# Editing a nanobody against the ribonuclease P protein

The starting design is a nanobody of 115 residues, modelled against the protein component of ribonuclease P from Pseudomonadota.

Target: MISSDSSHQQRLRPSQRMHSARDFSACMQNGRRLNGALFRICVRFSSDPETPETPLARIGFAISRKVDKRAVVRNRLKRIAREMFRQHSDLLAGDYVVMAKTEAASADGQALRADLQRLLQRLSR

Starting nanobody: QVQLQESGGGLVQAGGSLRLSCAASGSIVSIDATTWYRQAPGKQREWVATMTRNGFKFYASSVEGRFTLSRDNAKNTVYLQMNSLKPEDTAVYYCNLYTTRGGYWGQGTQVTVSS

Numbering is sequential along each chain. Nothing here is measured: the structures and all effects on binding come from a model.

The binder's CDR loops cover the target's C-terminal region. Binder Asp32 forms a salt bridge with target Arg125, Phe56 rests on target Arg122, and Tyr98 on target Leu92. Binder Phe58 spans the target's strand residues Arg32 and Leu34 and helix residues Arg122 and Leu123. From the framework, Tyr37 and Arg45 meet the target's Asp48–Pro49 loop, while Trp47 lies against target Arg32.

Each trial edits the parent, meaning the best design so far, and is compared with it.

## Trial 1: T52Q, F56Y and Y59F

What happens when CDR2 takes T52Q, F56Y and Y59F together?

Prediction: The variant is far less likely to bind, by the model, and the parent stays. Binder Thr52 only grazes target Leu92 and Arg122, Phe56 rests on Arg122, and Tyr59 has no lasting contact. The variant has no reliable pose. The longer glutamine may crowd the helix, but no edit is isolated.

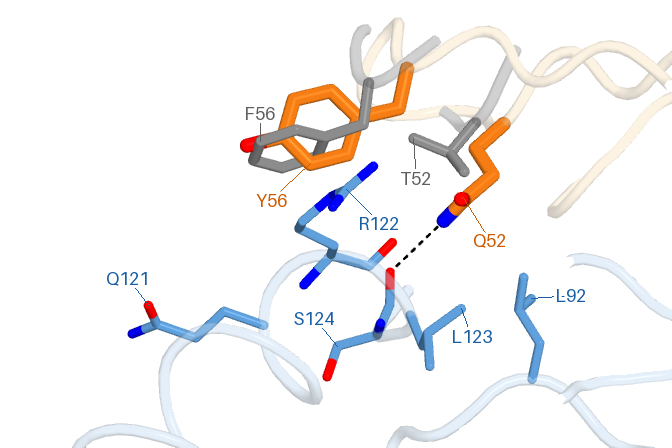
T52Q and F56Y near target Leu92 and Arg122, with old side chains gray, new ones orange and target residues blue. Only one of the repeated predictions is pictured each time, with dashes for its possible hydrogen bonds; the text goes by what most predictions agree on, which may be fewer bonds.

## Trial 2: F58I and Y98R

How does the design fare with F58I in CDR2 and Y98R in CDR3?

Prediction: It comes out far behind, so neither edit is kept. The model cannot place it confidently. It gives up both the binder ring spanning target Arg32, Leu34, Arg122 and Leu123 and the tyrosine that touches target Leu92 and hydrogen-bonds to the Ala93 backbone. Either loss could matter.

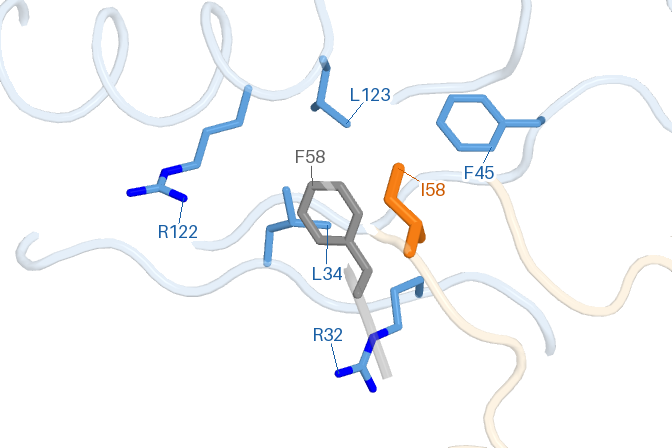
F58I among target Arg32, Leu34, Phe45, Arg122 and Leu123.

## Trial 3: D32S and R53K

What follows from D32S in CDR1 and R53K in CDR2?

Prediction: Predicted affinity rises sharply, and this becomes the parent. Binder Ser32 merely brushes target Arg125, giving up the salt bridge. Lys53, replacing an arginine with no steady contact, lies against target Ser124 and Arg125 and makes a backbone-to-backbone hydrogen bond with Ser124.

The pose shifts too. Binder Ala33, Tyr37 and Trp47 gain contacts with target Arg125, Ser47 and Phe45, respectively, while Tyr37 leaves target Asp48 and Arg45 leaves target Pro49. The new seating may outweigh the lost charge pair, though neither edit can be credited alone.

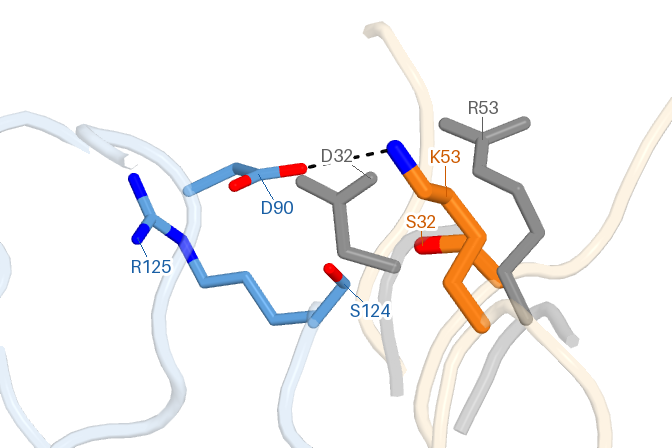
R53K and D32S near target Asp90, Ser124 and Arg125, with the old binder laid onto the new pose.

## Trial 4: F56R and Y98S

What is the effect of F56R in CDR2 with Y98S in CDR3?

Prediction: The pair is predicted to be very harmful and is dropped. In the parent, binder Phe56 and Tyr98 lie against target Arg122 and Arg125, respectively. No dependable pose emerges without them. Arg56 could repel Arg122, and serine offers much less surface than tyrosine.

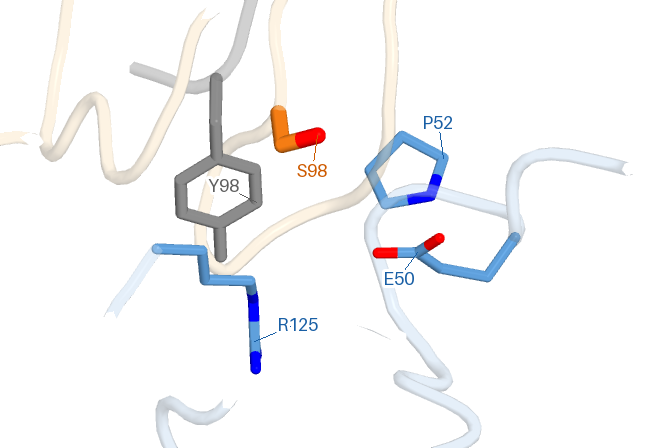
Y98S near target Glu50, Pro52 and Arg125, with the variant laid onto the parent's pose.

## Trial 5: A33G and G103P

Where do A33G in CDR1 and G103P in CDR3 leave the design?

Prediction: It comes out about level, and the parent stays. Losing the methyl group at binder position 33 leaves only a faint touch on target Arg125. Pro103, like the glycine, just skims target Pro52. Neither contact seems decisive, unless the effects cancel.

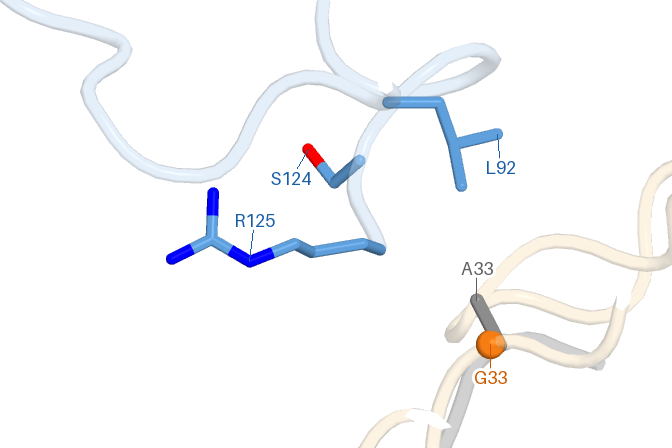
A33G beside target Leu92, Ser124 and Arg125.

## Trial 6: A33S, T100N and G103S

How does the model respond to A33S in CDR1 with T100N and G103S in CDR3?

Prediction: The variant is predicted to bind better, and all three edits carry forward. Binder Ser33 sits against target Arg125 as alanine does. Position 100 has no steady contact either way, and Ser103 loses the faint touch on target Pro52. These contacts do not explain the gain.

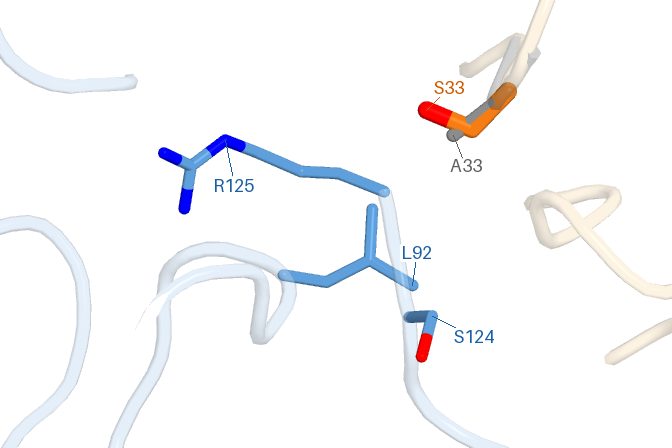
A33S beside target Leu92, Ser124 and Arg125.

## Trial 7: S33M and F56G

What comes of S33M in CDR1 and F56G in CDR2?

Prediction: Predicted affinity falls steeply, and the parent stands. The model finds no convincing pose. Methionine may be too bulky where binder Ser33 meets target Arg125, while glycine removes the side chain covering target Arg122.

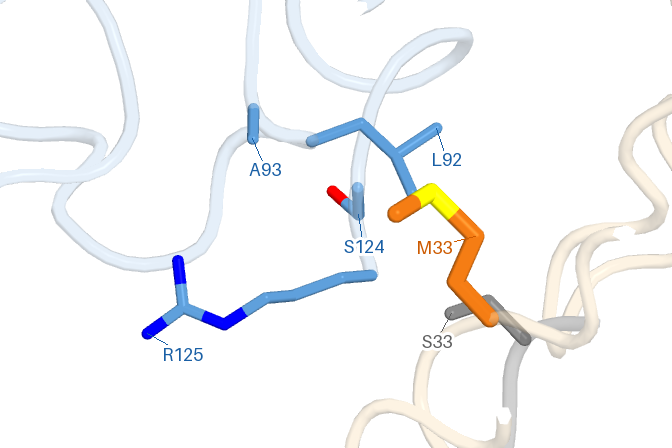
S33M near target Leu92, Ala93, Ser124 and Arg125, with the variant laid onto the parent's pose.

## Trial 8: S33P and T52N

How do S33P in CDR1 and T52N in CDR2 affect the design?

Prediction: It comes out behind, and both are discarded. Binder Pro33 still meets target Arg125. Asn52 keeps threonine's hydrogen bond to the target Arg122 backbone, adds one to the Ser124 backbone, and trades packing on Leu92 and Arg122 for Arg125. Binder Phe58 gains target Leu92.

However, binder Lys53 loses its hold on target Ser124, and Ser32 loses a hydrogen bond that the parent makes to the target Arg125 backbone. The new bond apparently comes at its neighbors' expense.

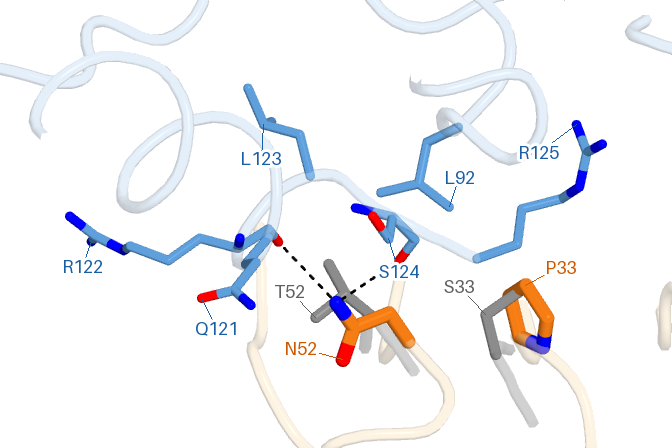
T52N and S33P beside target Leu92, Arg122, Ser124 and Arg125.

## Trial 9: K53V and F56D

What do K53V and F56D, both in CDR2, do?

Prediction: The variant is predicted to bind worse and is set aside. Binder Val53 preserves lysine's contacts with target Ser124 and Arg125, including the backbone bond, which needs no particular side chain. Asp56 adds a salt bridge to target Arg122, but binder Ser32 loses its bond to target Arg125. A new charge pair does not guarantee a predicted gain.

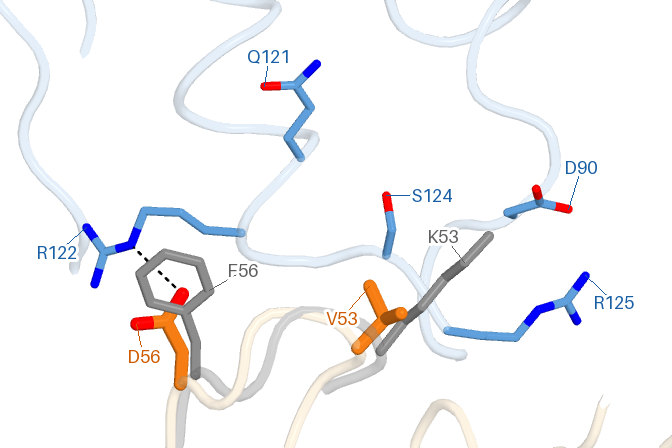
K53V and F56D near target Asp90, Arg122, Ser124 and Arg125.

## Trial 10: F58L and Y98L

How does the design fare with F58L in CDR2 and Y98L in CDR3?

Prediction: It falls far behind, leaving the parent in place. Binder Phe58 touches target Arg32, Leu34, Phe45 and Leu123, whereas leucine reaches only Phe45. Leu98 still meets target Arg125. Binder Tyr37 gains a bond to the target Ser46 backbone, but Ser32 and Trp47 lose hydrogen bonds and Thr52 leaves target Leu92. The missing ring at 58 is a plausible cause, though Y98L may contribute.

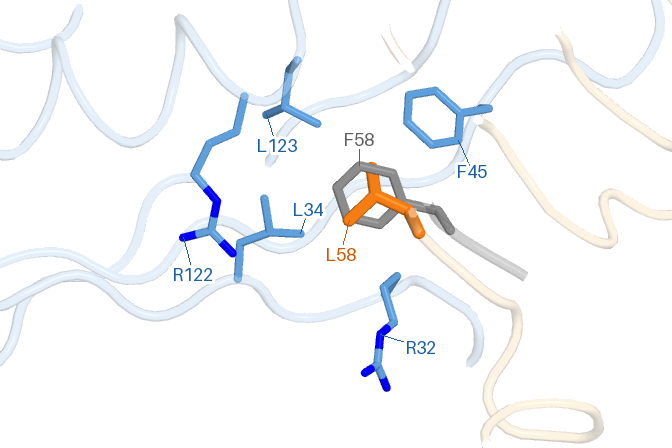
F58L among target Arg32, Leu34, Phe45, Arg122 and Leu123.

## Trial 11: S32W, K53S and Y59L

What happens with S32W in CDR1 plus K53S and Y59L in CDR2?

Prediction: Predicted affinity is about unchanged, so the parent stays. Binder Trp32 replaces serine's hydrogen bond with packing on target Leu92 and Arg125. Ser53 hardly reaches target Ser124 and Arg125, and Leu59 loses the backbone bond to target Arg32.

The pose shifts: binder Tyr37 gains hydrogen bonds to target Ser47 and Asp48, while Ser33 leaves target Arg125 and Trp47 leaves target Phe45 and Ser47. Gains and losses seem to balance.

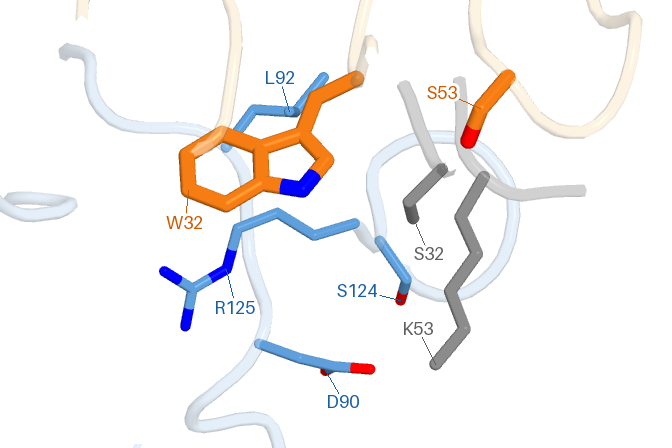
K53S and S32W near target Asp90, Leu92, Ser124 and Arg125.

## Trial 12: F56I

What does F56I in CDR2 do alone?

Prediction: It is predicted to be harmful and is not kept. Binder Ile56 still touches target Arg122, so the contacts alone give no explanation. A flat ring may suit arginine's flat, charged tip better than a branched hydrocarbon does.

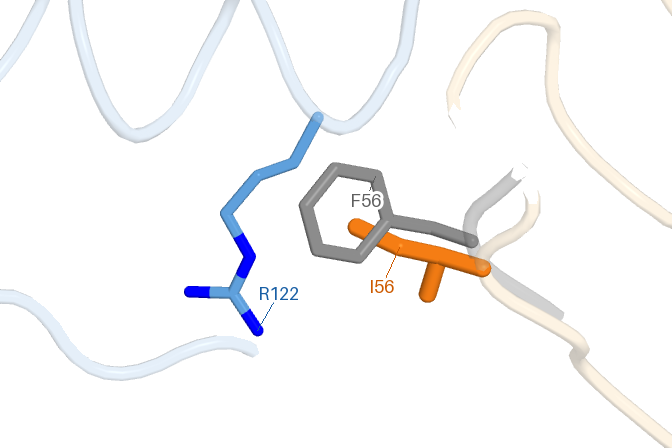
F56I next to target Arg122.

## Trial 13: T52R and N54Y

What follows from T52R and N54Y in CDR2?

Prediction: Binding becomes much less likely, by the model, and the parent remains. Binder Thr52 and Asn54 hydrogen-bond to the backbones of target Arg122 and Gln121, respectively. Their replacements yield no trustworthy pose, perhaps because large side chains cannot tuck against the end of the helix.

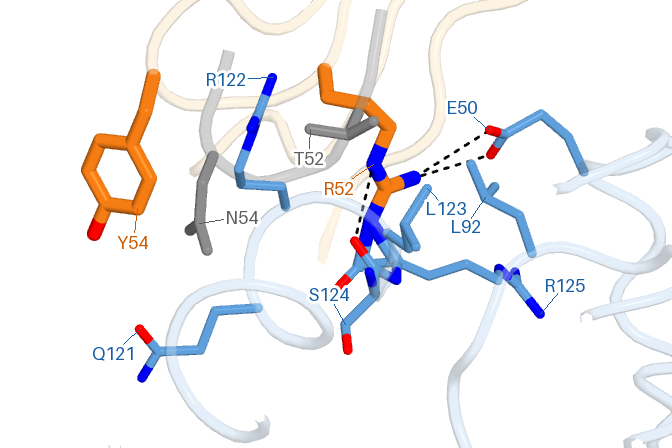
T52R and N54Y near target Leu92 and the stretch from Gln121 to Arg125.

## Trial 14: T52S

What does T52S in CDR2 do alone?

Prediction: Predicted affinity rises, making this the parent. Binder Ser52 keeps the hydrogen bond to the target Arg122 backbone but sheds threonine's packing on Leu92 and Arg122. Binder Lys53 also stops touching target Arg125. The site seems to favor a hydroxyl with minimal bulk, consistent with the setbacks of variants carrying Gln, Asn or Arg here.

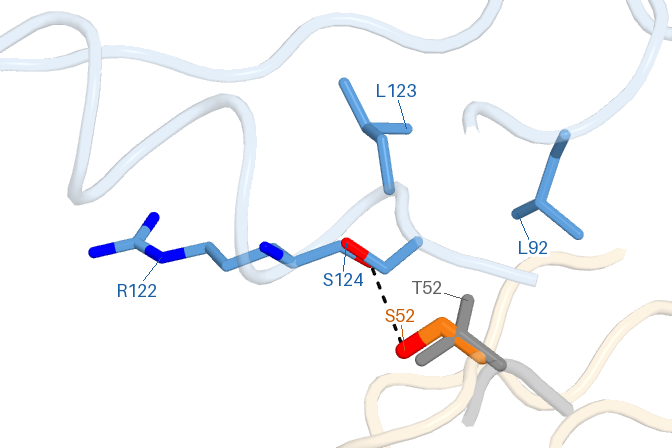
T52S beside target Leu92, Arg122, Leu123 and Ser124.

## Trial 15: F58Y

How does the model respond to F58Y in CDR2?

Prediction: The edit is predicted to be harmless but no real help, so the parent stays. Binder Tyr58 retains the contacts with target Arg32, Leu34, Phe45 and Leu123 and adds a hydrogen bond to the Arg122 backbone. The ring appears to matter more than the hydroxyl.

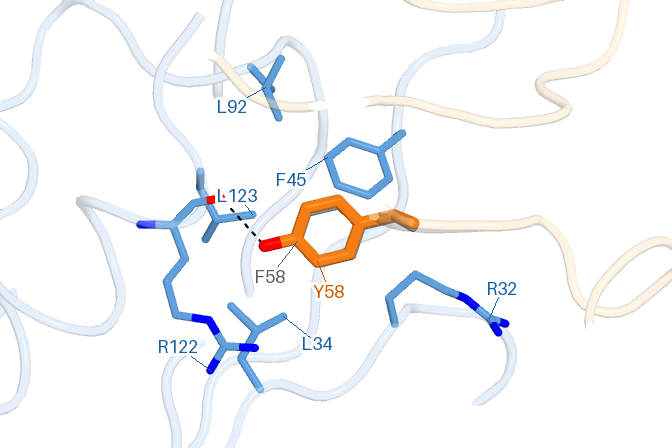
F58Y among target Arg32, Leu34, Phe45, Arg122 and Leu123.

## Trial 16: S33A, S52T and F56Y

Where do S33A in CDR1 and S52T and F56Y in CDR2 leave the design?

Prediction: It comes out behind, and the parent is kept. Binder Ala33 and Tyr56 still meet target Arg125 and Arg122, respectively. Thr52 regains its packing on target Leu92 and Arg122, while Ser32 loses its bond to target Arg125. Undoing T52S plausibly contributes, but the other edits may too.

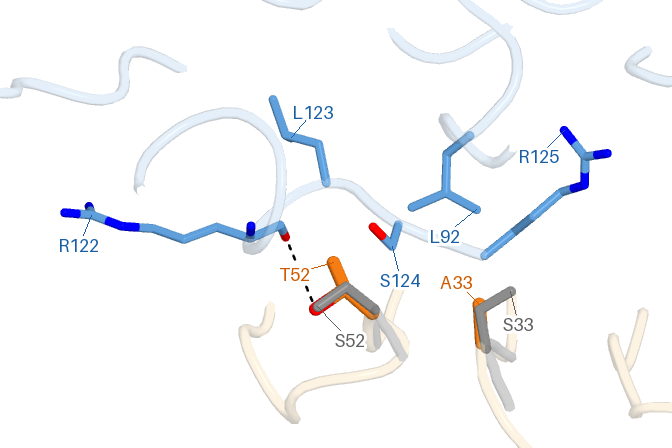
S52T and S33A beside target Leu92, Arg122, Ser124 and Arg125.

## Trial 17: F56E

What is the effect of F56E in CDR2?

Prediction: Predicted affinity holds about steady, and the parent stays. Binder Glu56 lies along target Arg122 and forms a salt bridge with it, while Lys53 regains target Arg125. Charge pairing may make up for the lost ring, which isoleucine cannot offer.

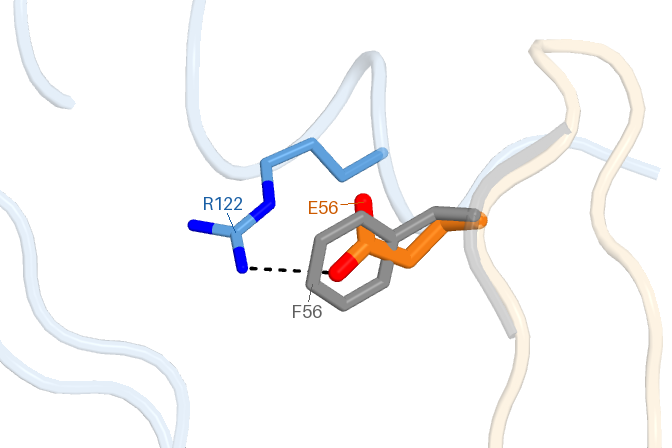
F56E next to target Arg122.

## The overall best design

The design from trial 14 is the best, predicted to bind far better than the start. It carries D32S, A33S, T52S, R53K, T100N and G103S, and its interface is modelled with confidence.

Final nanobody: QVQLQESGGGLVQAGGSLRLSCAASGSIVSISSTTWYRQAPGKQREWVATMSKNGFKFYASSVEGRFTLSRDNAKNTVYLQMNSLKPEDTAVYYCNLYTNRGSYWGQGTQVTVSS

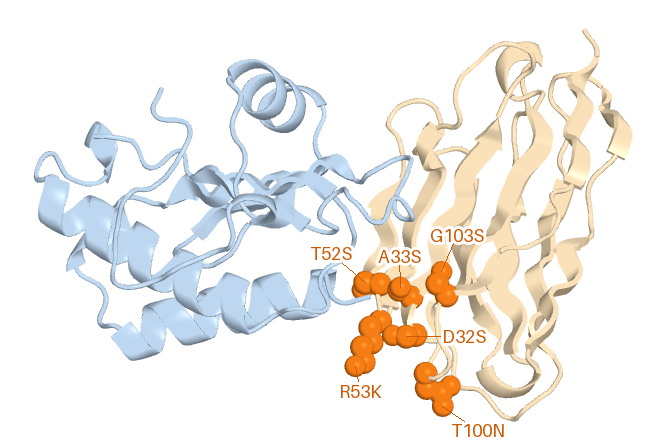
The final complex, with the target pale blue, the binder pale orange and side chains that differ from the start as orange spheres.

## What this target wants from a binder

The predictions favor hydrogen bonds to the target's C-terminal backbone: binder Asn54 to Gln121, Ser52 to Arg122, Lys53 through its own backbone to Ser124, and Ser32 to Arg125. Serine at 52 has the clearest support, since it is tested alone.

They also favor aromatic cover. Binder position 58 suits Phe or Tyr over target Arg32, Leu34, Phe45 and Leu123. Position 56 suits Phe or Glu against target Arg122. Binder Tyr98 and a small residue at 33 flank target Arg125, though neither position is tested alone.

Around this core, binder Trp47 meets target Arg32 and Phe45, and Glu64 pairs with target Arg32. Binder Tyr37, Arg45, Ser103 and Trp105 engage the target's Ser47–Glu50 loop in the final model.

The predictions disfavor isoleucine at binder position 56. With less certainty, because those edits come in groups, they also argue against bulk at 33, 52 and 54, Arg, Gly or Asp at 56, and losing the rings at 58 and 98. An added hydrogen bond or salt bridge is not, by itself, a reason to expect tighter binding.